# Fitting a nanobody to an Asp23/Gls24 family protein

How do you cover a greasy patch that has charges along its edges? That is the problem posed by this site on an Asp23/Gls24 family envelope stress response protein from a Chloroflexota bacterium. Its helices present hydrophobic side chains beside acidic and basic ones, and a neighboring loop offers backbone for hydrogen bonding.

Target sequence: MSEQLGTVTVAPDVIREIVRQTARAIPGVARMDTFQSPRVNRLLTARAATGIALDLDADLATIDLFIIAEPDAPMLSLGQTLQREIQRAVEDGLGMSVKQINVHIEDVADRFATTPE

Starting nanobody: QVQLQESGGGLVQPGGSLRLSCAASGSISGFLLLGWYRQDPGKGRELVALILSDGLTSYAGSVKGRFTISRDNAKNTVYLEMSSLKPEDTAVYYCNAKNLFGPGGRADFWGQGTQVTVSS

Here is the predicted structure of the unmutated complex.
Amino acid sequence: MSEQLGTVTVAPDVIREIVRQTARAIPGVARMDTFQSPRVNRLLTARAATGIALDLDADLATIDLFIIAEPDAPMLSLGQTLQREIQRAVEDGLGMSVKQINVHIEDVADRFATTPE
Amino acid sequence: QVQLQESGGGLVQPGGSLRLSCAASGSISGFLLLGWYRQDPGKGRELVALILSDGLTSYAGSVKGRFTISRDNAKNTVYLEMSSLKPEDTAVYYCNAKNLFGPGGRADFWGQGTQVTVSS
């Protein structure tokens, strides 16, 4: 019954992958934060695997993305760019409605570390 | 600029099968989203199936289990295998290819459509 009013026609894994690829294309994003710190350990499953948490409520998507930023990224404008581009990708590319996009910059990449592929 | 050309539509009886093809004039491996949409006269286009560059797929609930989207990057072709066809599957089917990244990378290409008619 409730599925008729809020049924999402696009598989959640597809939504997460679109968000992931969009985010990784934005200058200033070093990588998705797919490792859990002890403080976020309670938020498991798809967030741990992808760095993206989805909340699909009725016909609206709330998207939380967790990233590691490049050392010199301008944090405010990075967050705003991520919000704008991800909303556009989801709405224009998948035809879904977006309620909210929350960008969490969890850490800054170490200038001596090699980024995993 | 990529051009998309659908083929494989036609008249089929209920319960029958069709395979739609979408040939691209260039490489499809660079597109994030490839998909099939369908449209009844006087209505908007409805998403039928999507396939991402990494192979993830999504289907409309009304076709799940009956339709399969696939891609052949070597032939620059997207397919829709349609089985257990019903009269309500009657529509013009459109192929779509999208890139969603940045101003210079965003693209949204559509074919001209192929008619599928499911009727006794």

All structures and binding effects here are computed, not measured. Numbering is sequential along each chain, and every change is made in the nanobody, building on the best design so far.

## 1. What does Leu33Gln/Leu52Ala/Asp54Lys do?

Result: Predicted binding is greatly reduced, with no reliable binding pose. In the starting design, Leu33 of CDR1 covers target Ile18, Gly93 and Leu94, while Leu52 of CDR2 covers target Val14, Glu17 and Ile18. Losing that nonpolar surface may outweigh any benefit of removing Asp54's negative charge beside target Glu17.

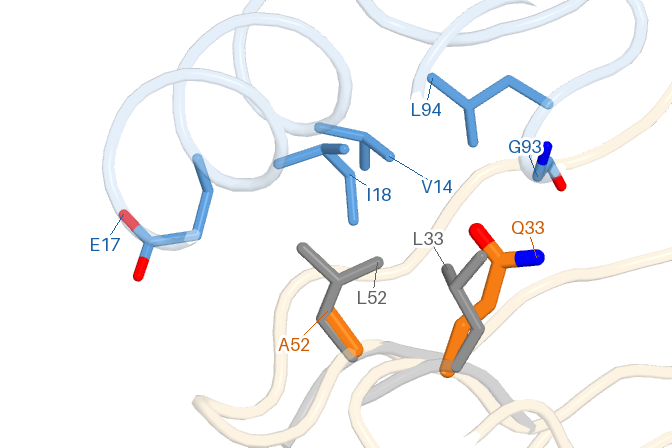
Leu33Gln and Leu52Ala on the earlier pose near target Val14, Ile18 and Leu94, with old side chains gray, new ones orange and target residues blue. These views use one predicted model apiece and draw its polar contacts as dashes; the discussion ignores those that don't recur across predictions.

## 2. How does Lys98Asn/Leu100Phe/Phe101His fare?

Result: The set is predicted to weaken binding sharply. In CDR3, Lys98 meets target Gly93, Leu100 sits against target Ile18, Ala89 and Gly93, and Phe101 lies on target Gln21, Thr22 and Ala25. The variant cannot be placed reliably, but extra bulk at 100 and polarity at 101 are plausible costs.

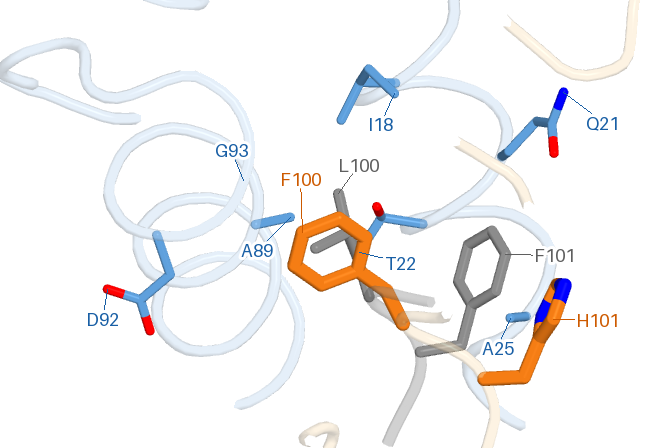
Leu100Phe and Phe101His on the earlier pose, near target Ile18, Gln21 and Ala89.

## 3. What happens with Leu56Phe/Phe101Leu?

Result: This pair is computed to be highly unfavorable. It enlarges the CDR2 side chain lying on target Asp13, Val14 and Glu17 and shrinks the CDR3 one beside target Thr22. Both remain hydrophobic, and without a dependable pose the cause is unclear.

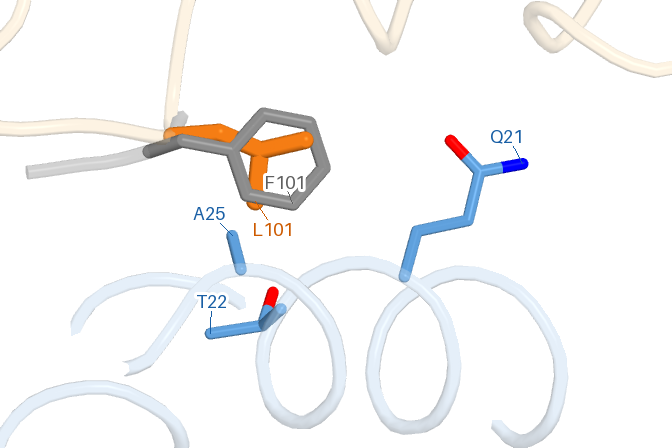
Phe101Leu with target Gln21, Thr22 and Ala25.

## 4. What is the effect of Gly55Lys/Gly104Asp?

Result: Predicted binding is improved, and both changes are carried forward. Neither loop position touches the target steadily, before or after. Elsewhere, Asp54 no longer sits close to target Glu17, and Leu33 loses target Ile18. Relief of charge repulsion may help, though the gain cannot be assigned to either change.

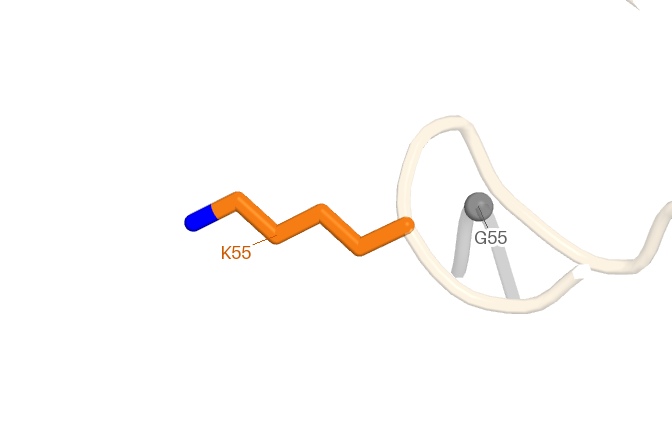
Gly55Lys, with the old binder laid onto the new pose and no target residue close enough to draw.

## 5. How does the complex respond to Leu33Tyr/Arg106Tyr?

Result: The pair is predicted to destabilize the complex severely, leaving no trustworthy pose. Leu33 rests on target Gly93, where a ring may not fit. Arg106 of CDR3, although close to the like charge of target Arg88, forms a salt bridge with target Glu85 that tyrosine cannot replace.

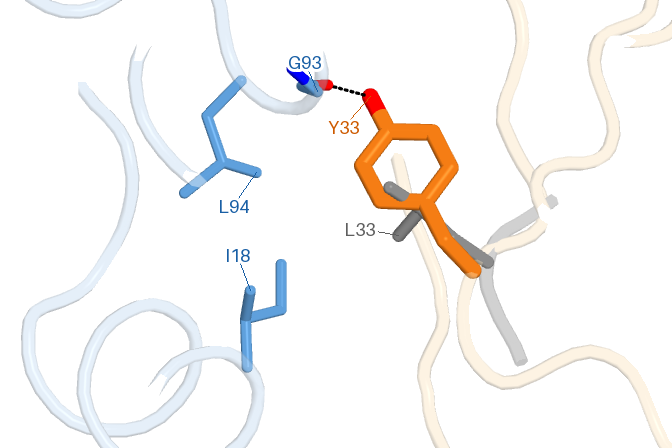
Leu33Tyr with target Ile18, Gly93 and Leu94.

## 6. What follows from Tyr59Glu/Leu100His?

Result: Predicted binding is reduced. Position 59 of CDR2 only grazes target Thr9 in either form, but His100 gives up leucine's contacts with target Ile18, Ala89 and Gly93. Phe101 also loses target Thr22 and Ala25, and Leu33 loses target Gly93. A polar ring at 100 probably suits this nonpolar patch poorly.

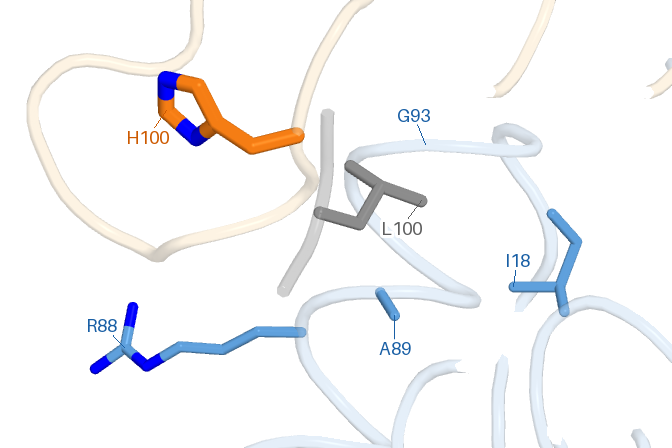
Leu100His with target Ile18, Arg88, Ala89 and Gly93.

## 7. What does Leu52Trp/Leu56Gly/Arg106Thr do?

Result: These changes are predicted to weaken binding greatly, and the pose becomes uncertain. Tryptophan may crowd target Glu17 and Ile18, glycine has no side chain to cover target Asp13 and Glu17, and threonine cannot form the salt bridge to target Glu85. Any of these could contribute.

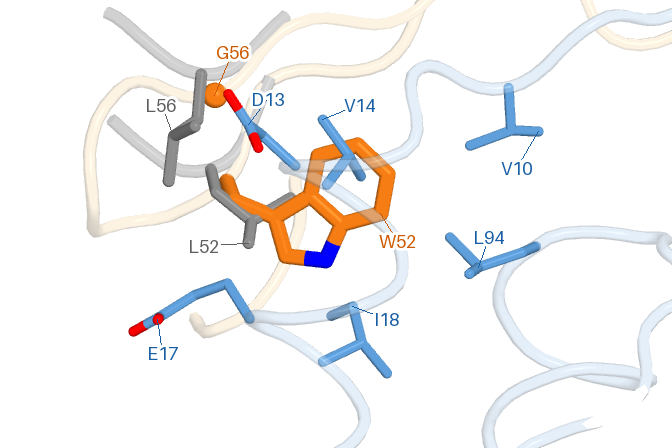
Leu52Trp and Leu56Gly on the earlier pose, near target Asp13, Glu17 and Ile18.

## 8. How does Leu32Gln/Ser58Phe compare?

Result: The combination is computed to be very unfavorable. In CDR1, Leu32 lies against target Ile18 and Gln21, whereas Gln32 only brushes the latter. In CDR2, Phe58 contacts target Val8, Thr9 and Val10 but loses serine's hydrogen bonds to the backbone of target Thr9 and Ala11. Those bonds seem to be worth more than added packing, even with Leu56 now reaching target Val14.

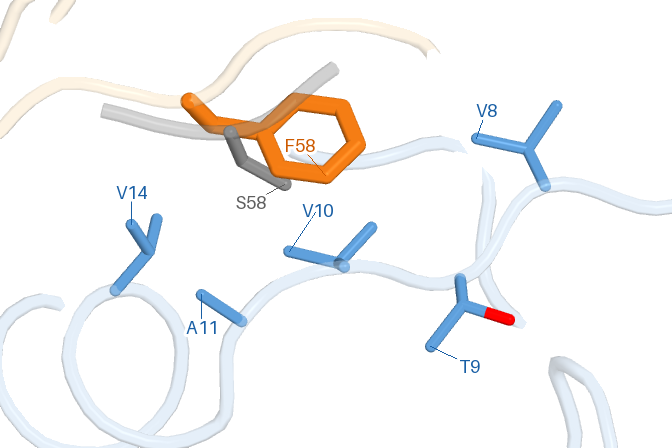
Ser58Phe with target Val8, Thr9, Val10 and Ala11.

## 9. What happens with Leu32Asn/Leu52Val?

Result: The pair is predicted to strengthen binding and joins the best design so far. Asn32 touches target Ile18 and Gln21 only lightly, while Val52 keeps target Glu17 and Ile18 and adds Val14. Leu33 gains target Ile18 and Leu94, and Ser53 gains a hydrogen bond to target Gln21. Smaller side chains may let the loops settle closer.

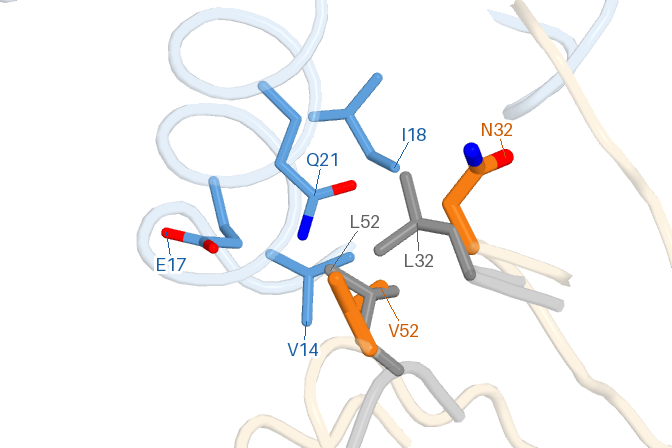
Leu52Val and Leu32Asn with target Val14, Glu17, Ile18 and Gln21.

## 10. What is the effect of Val52Asn/Ser58Pro?

Result: Predicted binding is steeply reduced, and no clear pose emerges. Asparagine would put an amide against hydrophobic target Val14 and Ile18. Proline has neither a hydroxyl nor a backbone NH, so it probably cannot keep Ser58's hydrogen bond to target Ala11.

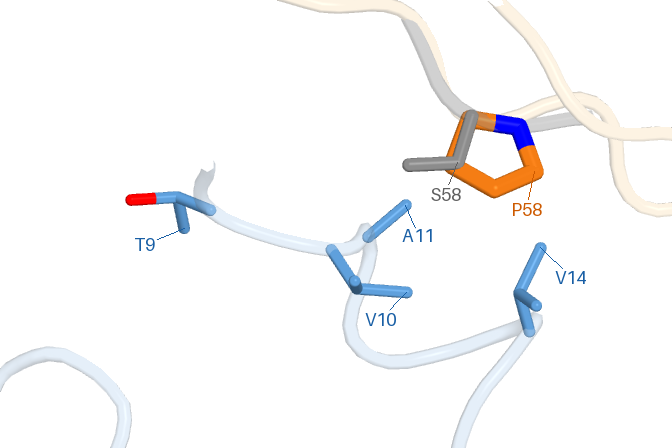
Ser58Pro on the earlier pose, beside target Thr9, Val10 and Ala11.

## 11. How does Leu56Phe/Ser58Asn fare?

Result: This variant is predicted to destabilize the complex markedly. Phe56 keeps leucine's contacts with target Asp13 and Glu17. Asn58, however, loses the backbone hydrogen bond to target Ala11 and only skims target Val10, Ala11 and Val14, where serine fits closely. That points to position 58, where polarity alone seems insufficient.

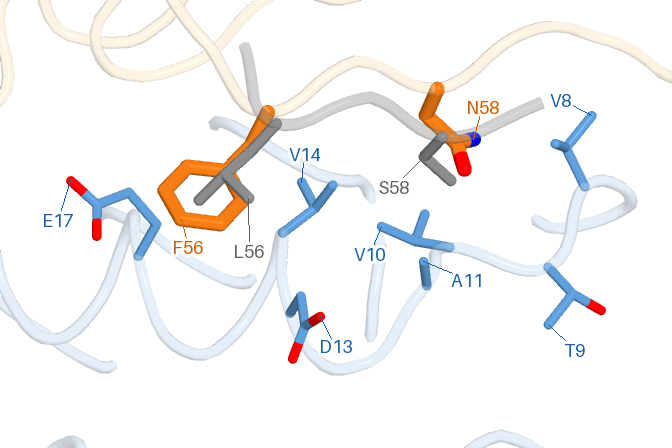
Ser58Asn and Leu56Phe with target Val10, Ala11, Asp13 and Glu17.

## 12. What follows from Lys98Gly/Leu100His/Phe101Thr?

Result: The trio is computed to be strongly unfavorable and yields no reliable pose. It strips much of the nonpolar surface from CDR3, which likely leaves target Ile18, Thr22, Ala89 and Gly93 poorly covered.

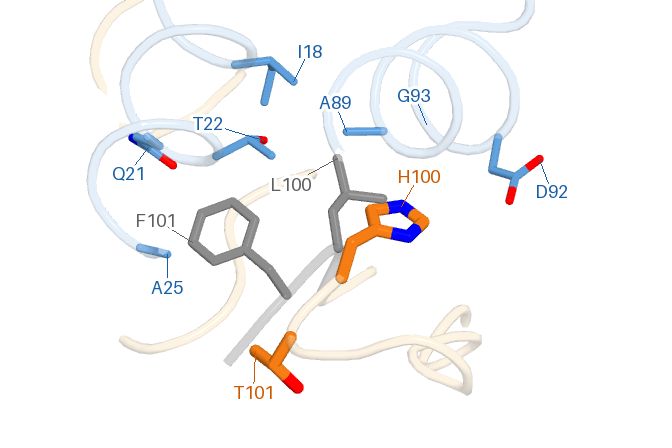
Leu100His and Phe101Thr on the earlier pose, near target Ile18, Thr22 and Ala89.

## 13. What does Leu50Thr/Ser58Arg/Lys98Phe do?

Result: Predicted binding is much reduced, with the nanobody's placement uncertain. Leu50 of CDR2 only grazes target Val10, Val14 and Leu94, and Lys98 rests on target Gly93. Arginine in Ser58's snug place against the target loop is a likely problem, though the other changes may add to it.

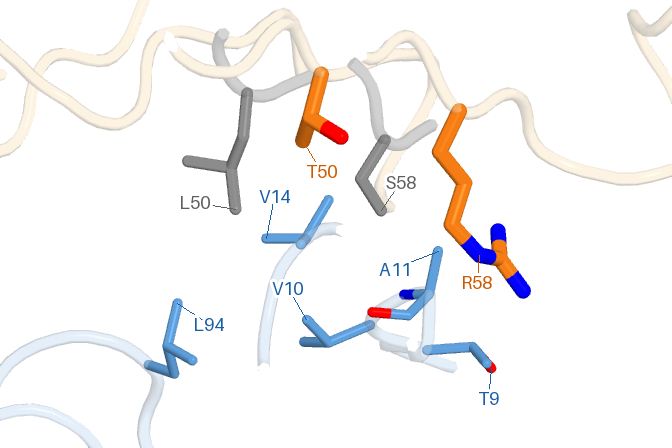
Ser58Arg and Leu50Thr with target Val10, Ala11, Val14 and Leu94.

## 14. How does Leu56Phe/Phe101Leu/Gly105Pro compare?

Result: The set is predicted to stabilize the complex and is kept. Phe56 adds target Val14 to its contacts with Asp13 and Glu17, while Leu101 holds target Gln21 and Thr22 but not Ala25. Leu33 loses target Ile18. Pro105 makes no steady contact, but neighboring Asp104 gains a salt bridge with target Arg88, perhaps because proline stiffens CDR3.

The changes at 56 and 101 are the same ones computed to be highly unfavorable in variant 3. Their effect appears to depend on the proline, the changes adopted since, or both.

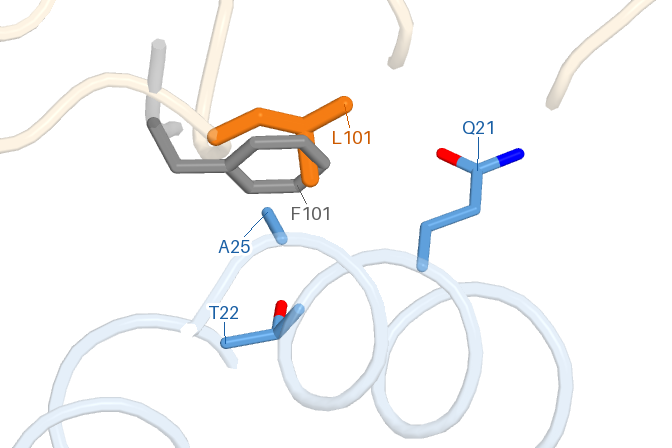
Phe101Leu beside target Gln21, Thr22 and Ala25.

## 15. What happens with Thr57Trp/Ser58Arg?

Result: The pair is predicted to weaken binding drastically, without a dependable pose. Thr57 of CDR2 lightly touches target Ala11 and Val14, and Ser58 hydrogen bonds to the backbone of target Thr9 and Ala11. Large side chains here probably push the nanobody off that loop.

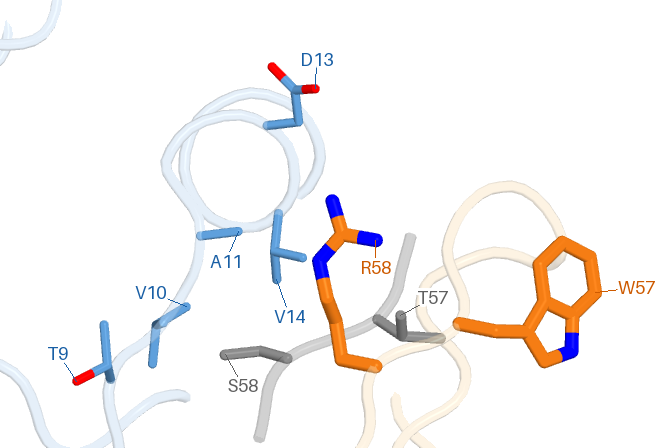
Ser58Arg and Thr57Trp with target Thr9, Val10, Ala11 and Val14.

## 16. What is the effect of Val52Asn/Thr57Val?

Result: Predicted binding is greatly reduced, and the pose is unresolved. Valine preserves the shape of Thr57, a marginal contact. Suspicion therefore falls on Asn52, a polar replacement for the valine against target Glu17 and Ile18, although it is never tested alone.

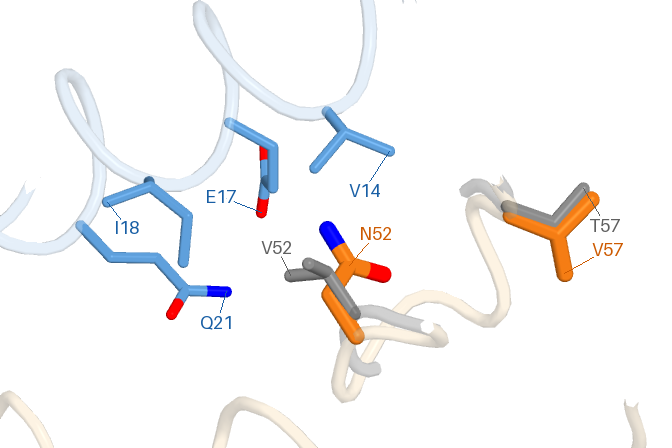
Val52Asn and Thr57Val on the earlier pose, near target Val14, Glu17 and Ile18.

## What this target wants from a binder

The best design overall is variant 14, carrying Leu32Asn/Leu52Val/Gly55Lys/Leu56Phe/Phe101Leu/Gly104Asp/Gly105Pro. Its interface is modelled with confidence, and its predicted binding is far better than the starting design's.

Final nanobody: QVQLQESGGGLVQPGGSLRLSCAASGSISGFNLLGWYRQDPGKGRELVALIVSDKFTSYAGSVKGRFTISRDNAKNTVYLEMSSLKPEDTAVYYCNAKNLLGPDPRADFWGQGTQVTVSS

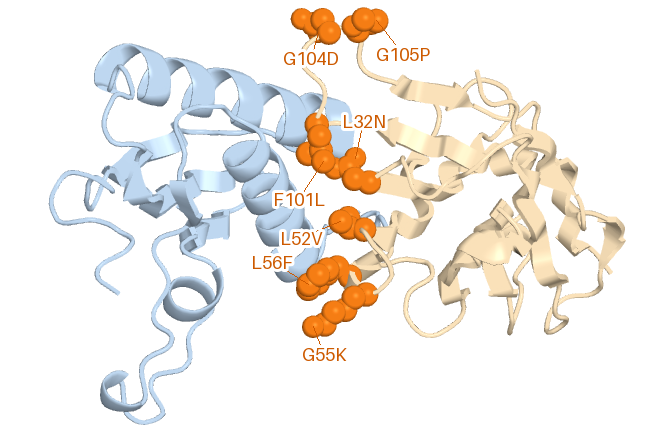
The final complex, with the target pale blue, the nanobody pale orange and side chains that differ from the start as orange spheres.

The predictions favor modestly sized hydrophobic side chains at the center: Val52 and Leu100 on target Ile18, and Leu33 on target Gly93 and Leu94. Positions 56 and 101 take leucine or phenylalanine, depending on context. Along the target loop, they favor a small serine at 58, bonded to the backbone of target Thr9 and Ala11. Framework Leu47 and Gly61 extend that edge to target Val8 and Thr7.

Around the rim, the favored design matches polar groups to partners. Asn32 and Ser53 hydrogen bond to target Gln21, Asp104 pairs with target Arg88, and Arg106 pairs with target Glu85.

Since changes always come in groups, individual preferences remain inferences. Still, the predictions argue against replacing Ser58 or Arg106, putting polar or bulky residues at 33, 52 or 100, and making position 101 polar.